# Tuning an antibody Fv against a metallopeptidase family protein

The surface covered by this binder is mixed. An acidic loop leads into a strand, and beside them lie helical segments offering both greasy and polar side chains. The target is a metallopeptidase family protein from Actinomycetes, and the sequence shown may be only one domain of it. The binder is an antibody Fv, made of a heavy-chain variable domain (VH) and a light-chain variable domain (VL).

All structures and binding changes described here were computed; none was measured in a laboratory.

Target sequence: MVEMSRDRFEELVSEALDLVPPELATAMQNVVVLVEDRHESDPDLLGLYEGIALTERGTYYAGVLPDRIFIFREPILAICGDEDEVVDEVVTTVVQLVPSYTTLADVA

Starting design: VH: EVKLVESGGGLVQPGGSLSLSCAASGFTFSDNSMTWVRQPPGKALEWLALIRNIHFDETTEYSASVKGRFTISRDNSQSILYLQMNALRAEDSATYYCTRRDSVRSVLDYWGQGTTLTVSS VL: DIQMTQSPASLSVSVGETVTITCRATKNVSLSLAWYQQKQGRSPQLLVYAASNLEDGVPSRFSGSGSGTQFSLRINSLQSEDFGNYYCQHTKQLPWTFGGGTKLEIK

Residues are numbered sequentially along each chain, not by an antibody numbering scheme. In the starting model, VH Arg101 formed salt bridges with target Asp42 and Asp44, and VH Phe56 lay against target Pro43, Asp44 and Pro75. VH Val104 sat among target Leu46, Thr93, Gln96 and Leu97. On the other side, VL Leu31 rested on target Tyr49, while VL Lys92 formed a salt bridge with target Glu50. Each variant below carried one replacement and was compared with the best design so far.

## 1. VH p.Arg105His

VH Arg105 lies in CDR-H3, where its long, positively charged side chain rested against target Gln96. Histidine is shorter and aromatic.

The replacement was predicted to impair binding, so the starting design was kept. His105 gained a hydrogen bond to the backbone of target Gln96 and touched Leu97, while VL Asn53 lost its hydrogen bond to the backbone of target Val98. The new contacts apparently did not make up for losing arginine's reach and charge.

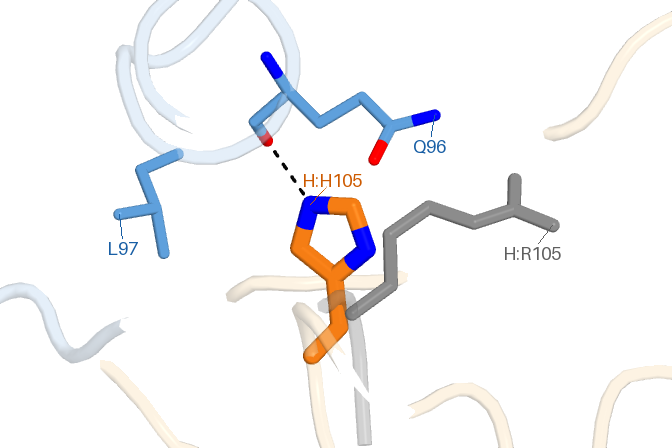
Close-up of VH p.Arg105His near target Gln96 and Leu97, with the old side chain gray, the new one orange and the target's residues blue. Here and below, any dashes link polar atoms that lie close in one sampled model; the text counts only contacts that most of the models share.

## 2. VH p.Val104Tyr

Next to it in CDR-H3, VH Val104 was in contact with target Leu46, Thr93, Gln96 and Leu97. Tyrosine is much larger, aromatic, and carries a hydroxyl group.

This variant was expected to reduce affinity, and the starting design again stood. The model could not place Tyr104 with confidence, so its contacts are unknown. A plausible reading is that the space occupied by valine does not readily accept so bulky a ring.

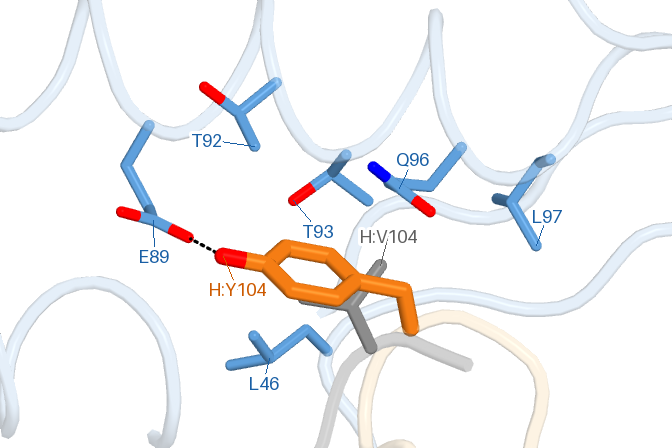
Close-up of VH p.Val104Tyr near target Leu46, Glu89, Thr92, Thr93, Gln96 and Leu97.

## 3. VH p.Arg105Gly

Here VH Arg105, the neighbor of target Gln96, was replaced by glycine, which has no side chain beyond a hydrogen atom.

Binding was predicted to be impaired, and the design did not change. Gly105 only grazed target Leu45 and Gly47, although nearby VH Ser106 gained a hydrogen bond to target Asp42. As with histidine, the likely cost was the loss of the long, charged side chain; glycine may also have loosened the loop.

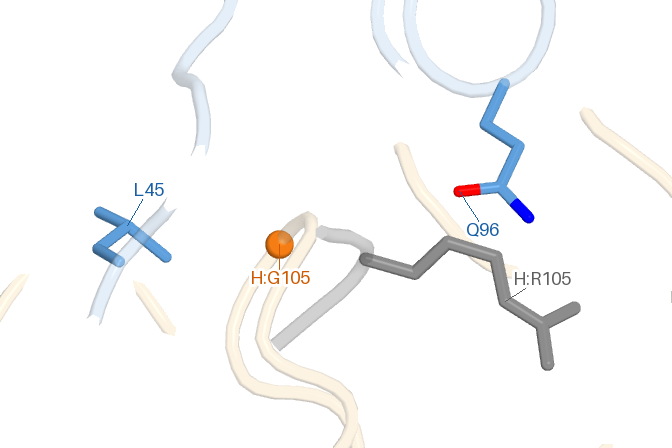
Close-up of VH p.Arg105Gly near target Leu45 and Gln96.

## 4. VH p.Val104Ile

VH Val104 still held its place among target Leu46, Thr93, Gln96 and Leu97. Isoleucine keeps the branched, aliphatic character of valine and adds one carbon.

The replacement was predicted to improve binding, and this variant became the best design so far. Ile104 touched the same four target residues as before. The extra carbon probably filled the site a little more fully while keeping it nonpolar.

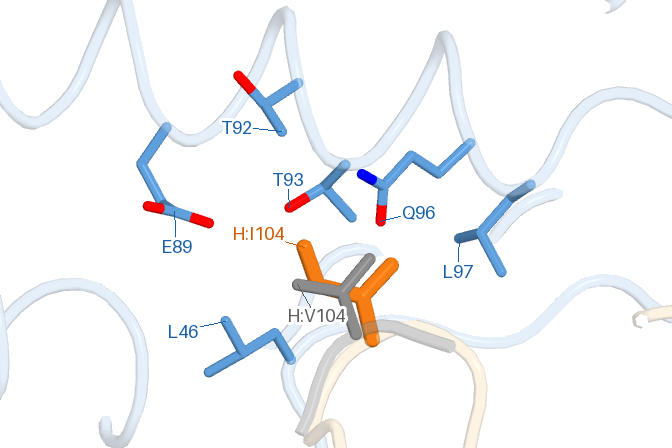
Close-up of VH p.Val104Ile near target Leu46, Glu89, Thr92, Thr93, Gln96 and Leu97.

## 5. VL p.Ser30Lys

VL Ser30, in CDR-L1, made only light contact with target Tyr49, Glu50 and Gly51. Lysine brings a long side chain with a positive charge.

Predicted binding was about the same, so the replacement was not carried forward. Lys30 did reach target Glu50 and formed a salt bridge with it. In the starting model VL Lys92 already paired with that glutamate, so a second positive charge may have had little to add.

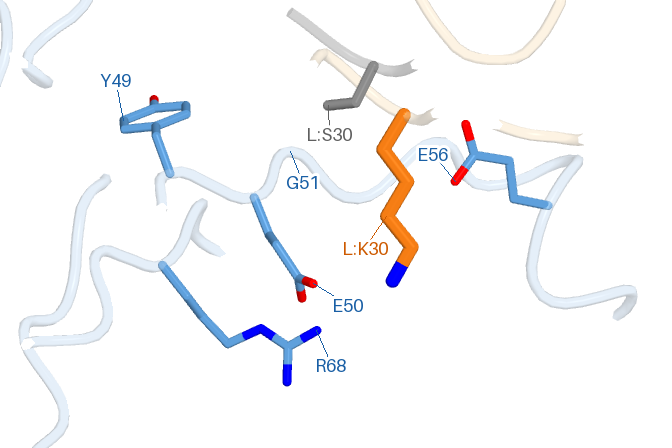
Close-up of VL p.Ser30Lys near target Tyr49, Glu50, Gly51, Glu56 and Arg68.

## 6. VL p.Leu54Glu

In CDR-L2, VL Leu54 sat at the margin of the interface, just reaching target Thr102. Glutamate exchanged its greasy side chain for a negatively charged one.

The variant was predicted to bind about as well as the best design so far, which was retained. Glu54 held no lasting contact with the target. Since leucine had contributed so little there, even a change of charge probably had little to disturb.

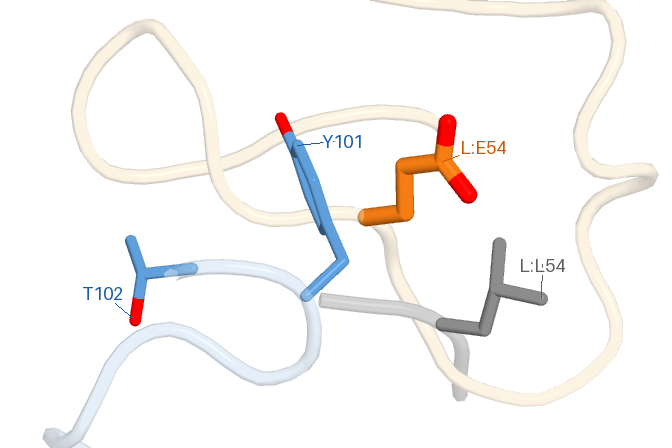
Close-up of VL p.Leu54Glu near target Tyr101 and Thr102.

## 7. VH p.Ile104His

VH Ile104, now part of the best design so far, lay against target Leu46, Thr93, Gln96 and Leu97. Histidine put a polar, aromatic ring in its place.

This was predicted to impair binding, and Ile104 stayed. His104 formed a hydrogen bond with target Glu89 and touched Leu46, Thr92, Thr93 and Gln96, but no longer Leu97. The gain in polar contact seems not to have repaid the loss of a compact, nonpolar side chain.

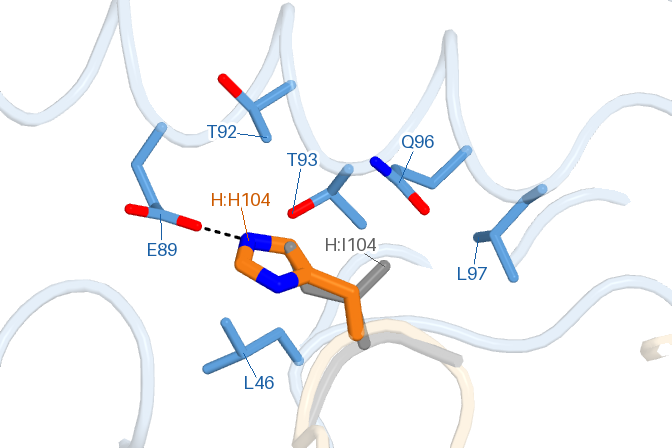
Close-up of VH p.Ile104His near target Leu46, Glu89, Thr92, Thr93, Gln96 and Leu97.

## 8. VL p.Leu54Ser

VL Leu54, with its faint contact to target Thr102, was replaced this time by small, polar serine.

No real change in affinity was expected, and leucine was kept. Ser54 had no lasting contact with the target. Together with the glutamate result, this suggests that the side chain at this marginal position matters little to the modelled interface.

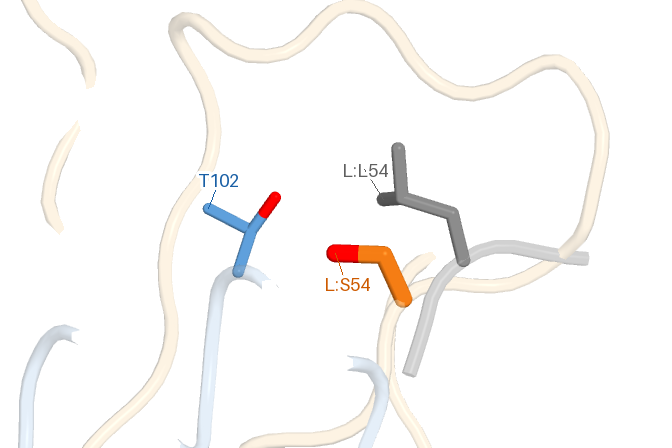
Close-up of VL p.Leu54Ser near target Thr102.

## 9. VL p.Ser52Gly

VL Ser52, also in CDR-L2, rested against target Tyr101. Glycine removed its side chain.

Predicted binding held steady, and the best design so far was unchanged. Gly52 merely brushed target Ser100, while VL Ser67 gained a hydrogen bond to target Glu56. The serine contact was probably worth little, though the new one elsewhere may have hidden a small loss.

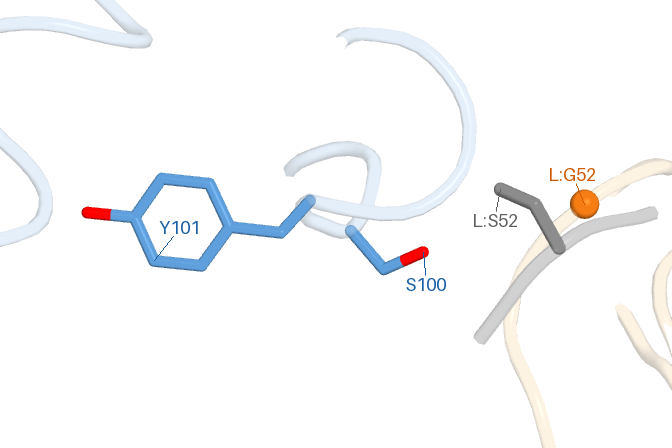
Close-up of VL p.Ser52Gly near target Ser100 and Tyr101.

## 10. VH p.Ser103Thr

VH Ser103, in CDR-H3, paired with target Leu46 through a hydrogen bond between the two backbones, and its side chain also touched that leucine. Threonine keeps the hydroxyl and adds a methyl group.

The replacement was predicted to improve binding and was carried forward alongside Ile104. The backbone pairing survived, Thr103 now lay against target Asp44, and VH Arg52 gained a salt bridge with target Asp42. The added methyl group likely increased contact without disturbing the backbone; whether it also caused the Arg52 change is unclear.

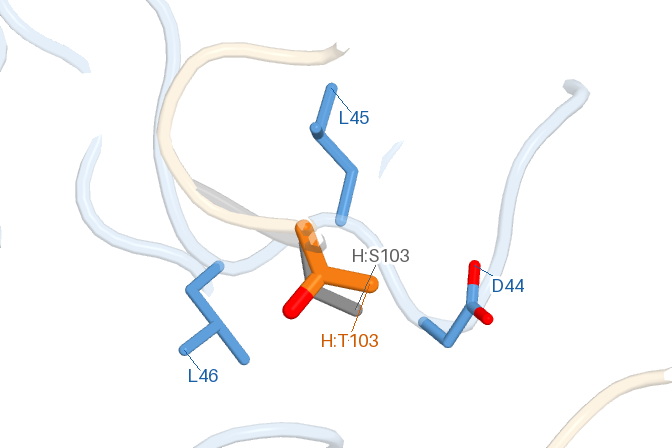
Close-up of VH p.Ser103Thr near target Asp44, Leu45 and Leu46.

## 11. VH p.His55Tyr

VH His55, in CDR-H2, formed a hydrogen bond to the backbone of target Ala78 and rested against Ala78 and Ile79. Tyrosine offered a larger aromatic ring.

Affinity was predicted to be about the same, so histidine remained. Tyr55 kept contact with both target residues but lost the hydrogen bond. Its larger ring may have offset that loss.

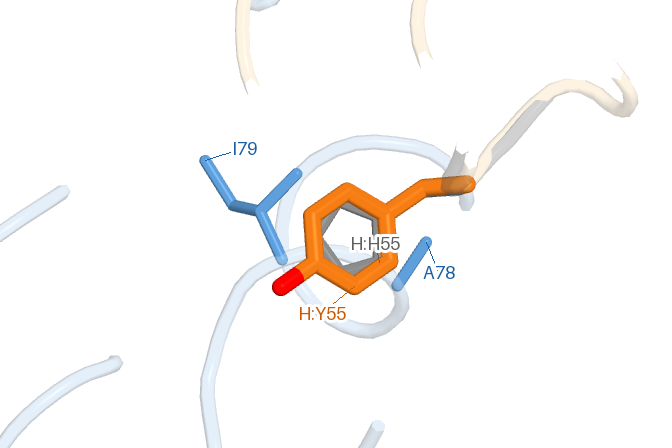
Close-up of VH p.His55Tyr near target Ala78 and Ile79.

## 12. VH p.Ser106Leu

Near the end of CDR-H3, VH Ser106 only skimmed target Leu45. Leucine is larger and nonpolar.

This variant was predicted to impair binding greatly, and it was dropped. Leu106 did gain contact with target Leu45, while VL Leu31 lost its contact with target Ala53. Those changes do not explain so large a drop. The bulk of leucine may have strained the loop, but the contacts cannot confirm it.

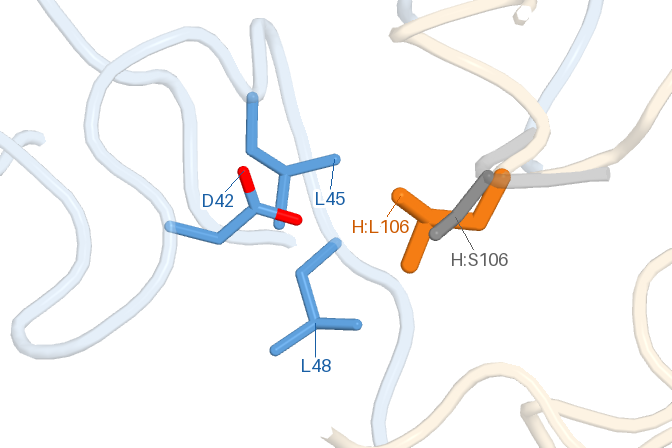
Close-up of VH p.Ser106Leu near target Asp42, Leu45 and Leu48.

## 13. VL p.Ser52Thr

In the best design so far, VL Ser52 no longer had a lasting contact with the target. Threonine extended it by a methyl group.

The expected affinity was essentially unchanged, and serine stayed. Thr52 lightly touched target Ala53, Pro99 and Ser100, and VH Phe56 gained contact with target Ala78 and Ile79. Like the glycine result, this points to a position where modest changes in size have little effect.

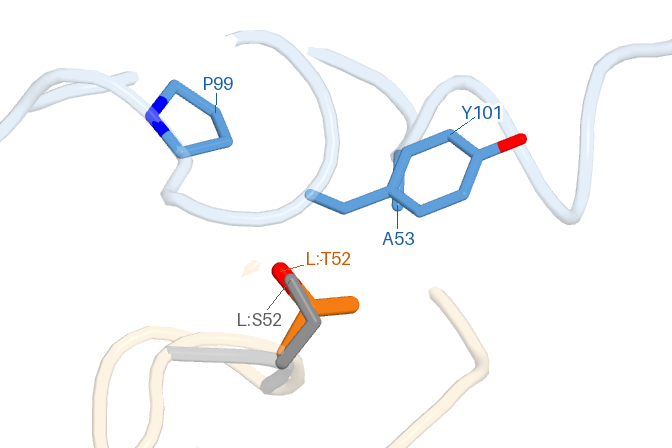
Close-up of VL p.Ser52Thr near target Ala53, Pro99 and Tyr101.

## 14. VH p.Arg52Thr

VH Arg52, in CDR-H2, formed salt bridges with target Asp42 and Asp44 and lay against Pro43 and Asp44. Threonine is short and uncharged.

The replacement was expected to reduce affinity greatly, and arginine was retained. Thr52 only grazed target Asp44. The likely reason is direct: the positive charge facing two aspartates was gone, along with the length needed to reach them.

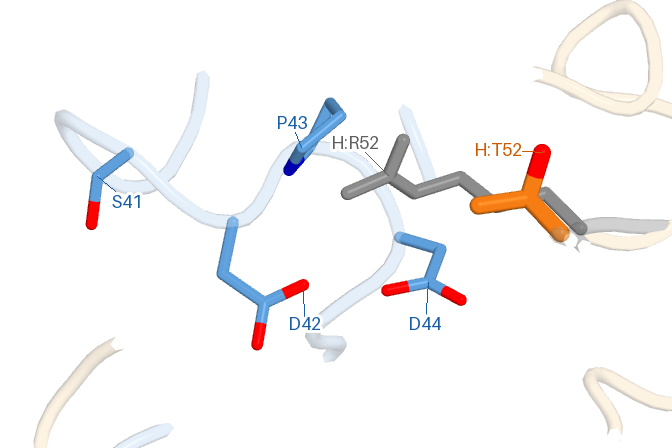
Close-up of VH p.Arg52Thr near target Ser41, Asp42, Pro43 and Asp44.

## 15. VL p.Leu94Ile

VL Leu94, in CDR-L3, had no lasting contact with the target. Isoleucine has the same number of carbons, branched differently.

Binding was predicted to stay about the same, and leucine was kept. Ile94 did not touch the target either, although VL Tyr49 gained a hydrogen bond to the backbone of target Gln96. So mild a swap, away from the target, would be expected to matter little.

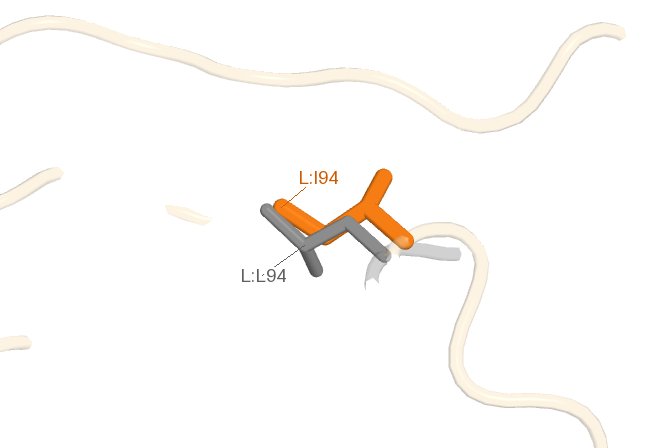
Close-up of VL p.Leu94Ile, with no target residue close enough to be drawn.

## 16. VL p.Pro95Gly

VL Pro95, the next residue in CDR-L3, also stood clear of the target. Glycine exchanged a rigid residue for a flexible one.

The prediction showed no meaningful change in affinity, and proline remained. Gly95 made no target contact. Elsewhere, VL Leu31 lost contact with target Gly51 and Ala53, and the backbone of VL Gly66 lost a hydrogen bond to target Glu56. These losses carried no visible penalty, and the contacts do not say why.

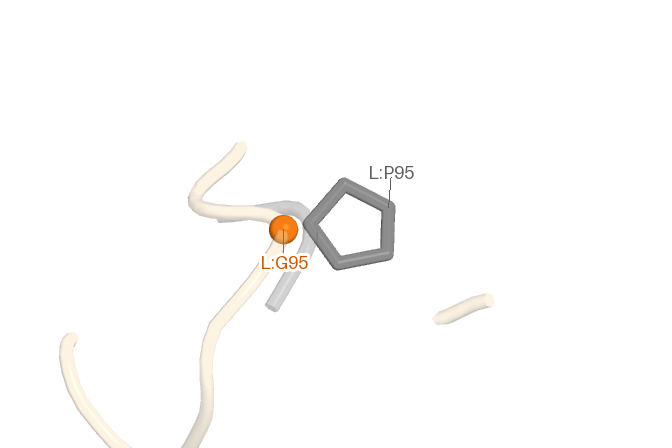
Close-up of VL p.Pro95Gly, with no target residue close enough to be drawn.

## 17. VL p.Tyr49Phe

VL Tyr49, a framework residue, came only lightly against target Gln96. Phenylalanine keeps the ring but lacks the hydroxyl.

Predicted affinity was about the same, so tyrosine was kept. Phe49 still grazed target Gln96. VH Phe56 gained contact with target Ala78, whereas VL Leu31 lost contact with Ala53 and hydrogen bonds from VL Asn53 and VL Gly66 disappeared. The hydroxyl was probably adding little in this model.

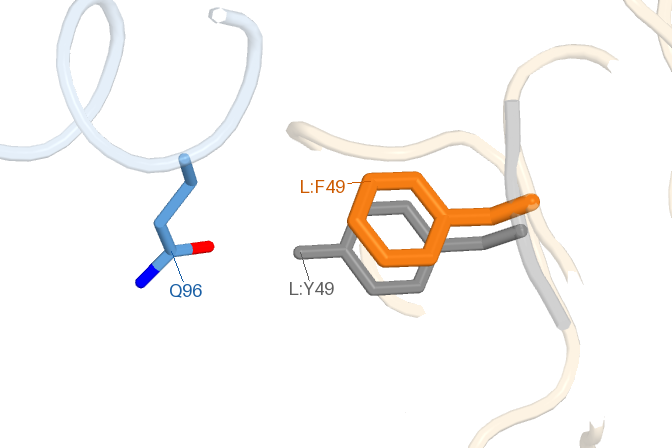
Close-up of VL p.Tyr49Phe near target Gln96.

## 18. VL p.Leu31Ser

VL Leu31, in CDR-L1, rested against target Tyr49, Gly51, Ile52 and Ala53. Serine is smaller and polar, giving up much of that greasy surface.

The variant was predicted to improve binding and became the best design so far. Ser31 kept contact with target Tyr49 and formed a hydrogen bond to the backbone of Gly51, while VL Ser30 lost its own bond there. VH Phe56 gained contact with target Ala78 and Ile79, and VL Tyr49 gained a hydrogen bond to the backbone of Gln96. A small polar side chain may suit this strand better, but the changes elsewhere leave the cause uncertain.

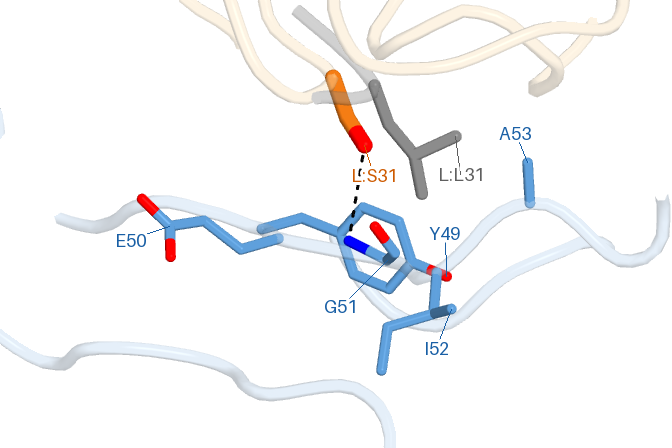
Close-up of VL p.Leu31Ser near target Tyr49, Glu50, Gly51, Ile52 and Ala53.

## The final design and what this target wants

The overall best design carried VH p.Val104Ile, VH p.Ser103Thr and VL p.Leu31Ser. Together they were predicted to improve binding greatly over the starting design.

Final design: VH: EVKLVESGGGLVQPGGSLSLSCAASGFTFSDNSMTWVRQPPGKALEWLALIRNIHFDETTEYSASVKGRFTISRDNSQSILYLQMNALRAEDSATYYCTRRDTIRSVLDYWGQGTTLTVSS VL: DIQMTQSPASLSVSVGETVTITCRATKNVSSSLAWYQQKQGRSPQLLVYAASNLEDGVPSRFSGSGSGTQFSLRINSLQSEDFGNYYCQHTKQLPWTFGGGTKLEIK

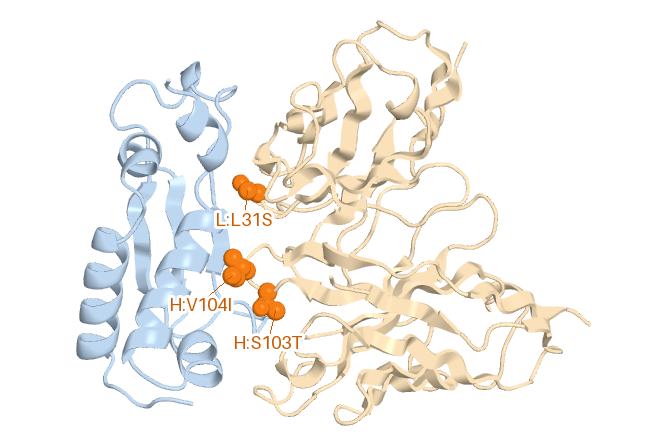
The whole final complex, with the target pale blue, the binder pale orange and the side chains that differ from the start shown as orange spheres.

The predictions favor a positively charged VH CDR-H2 and CDR-H3 facing the target's acidic loop. VH Arg52 should stay long and charged to meet Asp44, and threonine there was costly. VH Arg101 makes salt bridges with Asp42 and Asp44, but was never varied. VH Arg105 also appears worth keeping, since histidine and glycine both fared worse, though its contacts explain this less clearly.

At VH position 104, beside target Leu46, Thr93, Gln96 and Leu97, the predictions favor a compact aliphatic side chain. Isoleucine outdid valine, while tyrosine and histidine fell short. At position 103, threonine kept the backbone pairing with Leu46 and was favored over serine. Leucine at position 106 is best avoided, even though it gained a contact.

On the VL side, serine was favored over leucine at position 31, near Tyr49 and Gly51. Positions 52 and 54 tolerated every replacement tried, as did 30, 49, 94 and 95 with one each, so they offer room for change but little sign of gain. VH position 55 accepted either histidine or tyrosine against Ala78 and Ile79. The broader lesson is that a new contact alone did not ensure better predicted binding: the side chain also had to suit its surroundings in size, charge and polarity.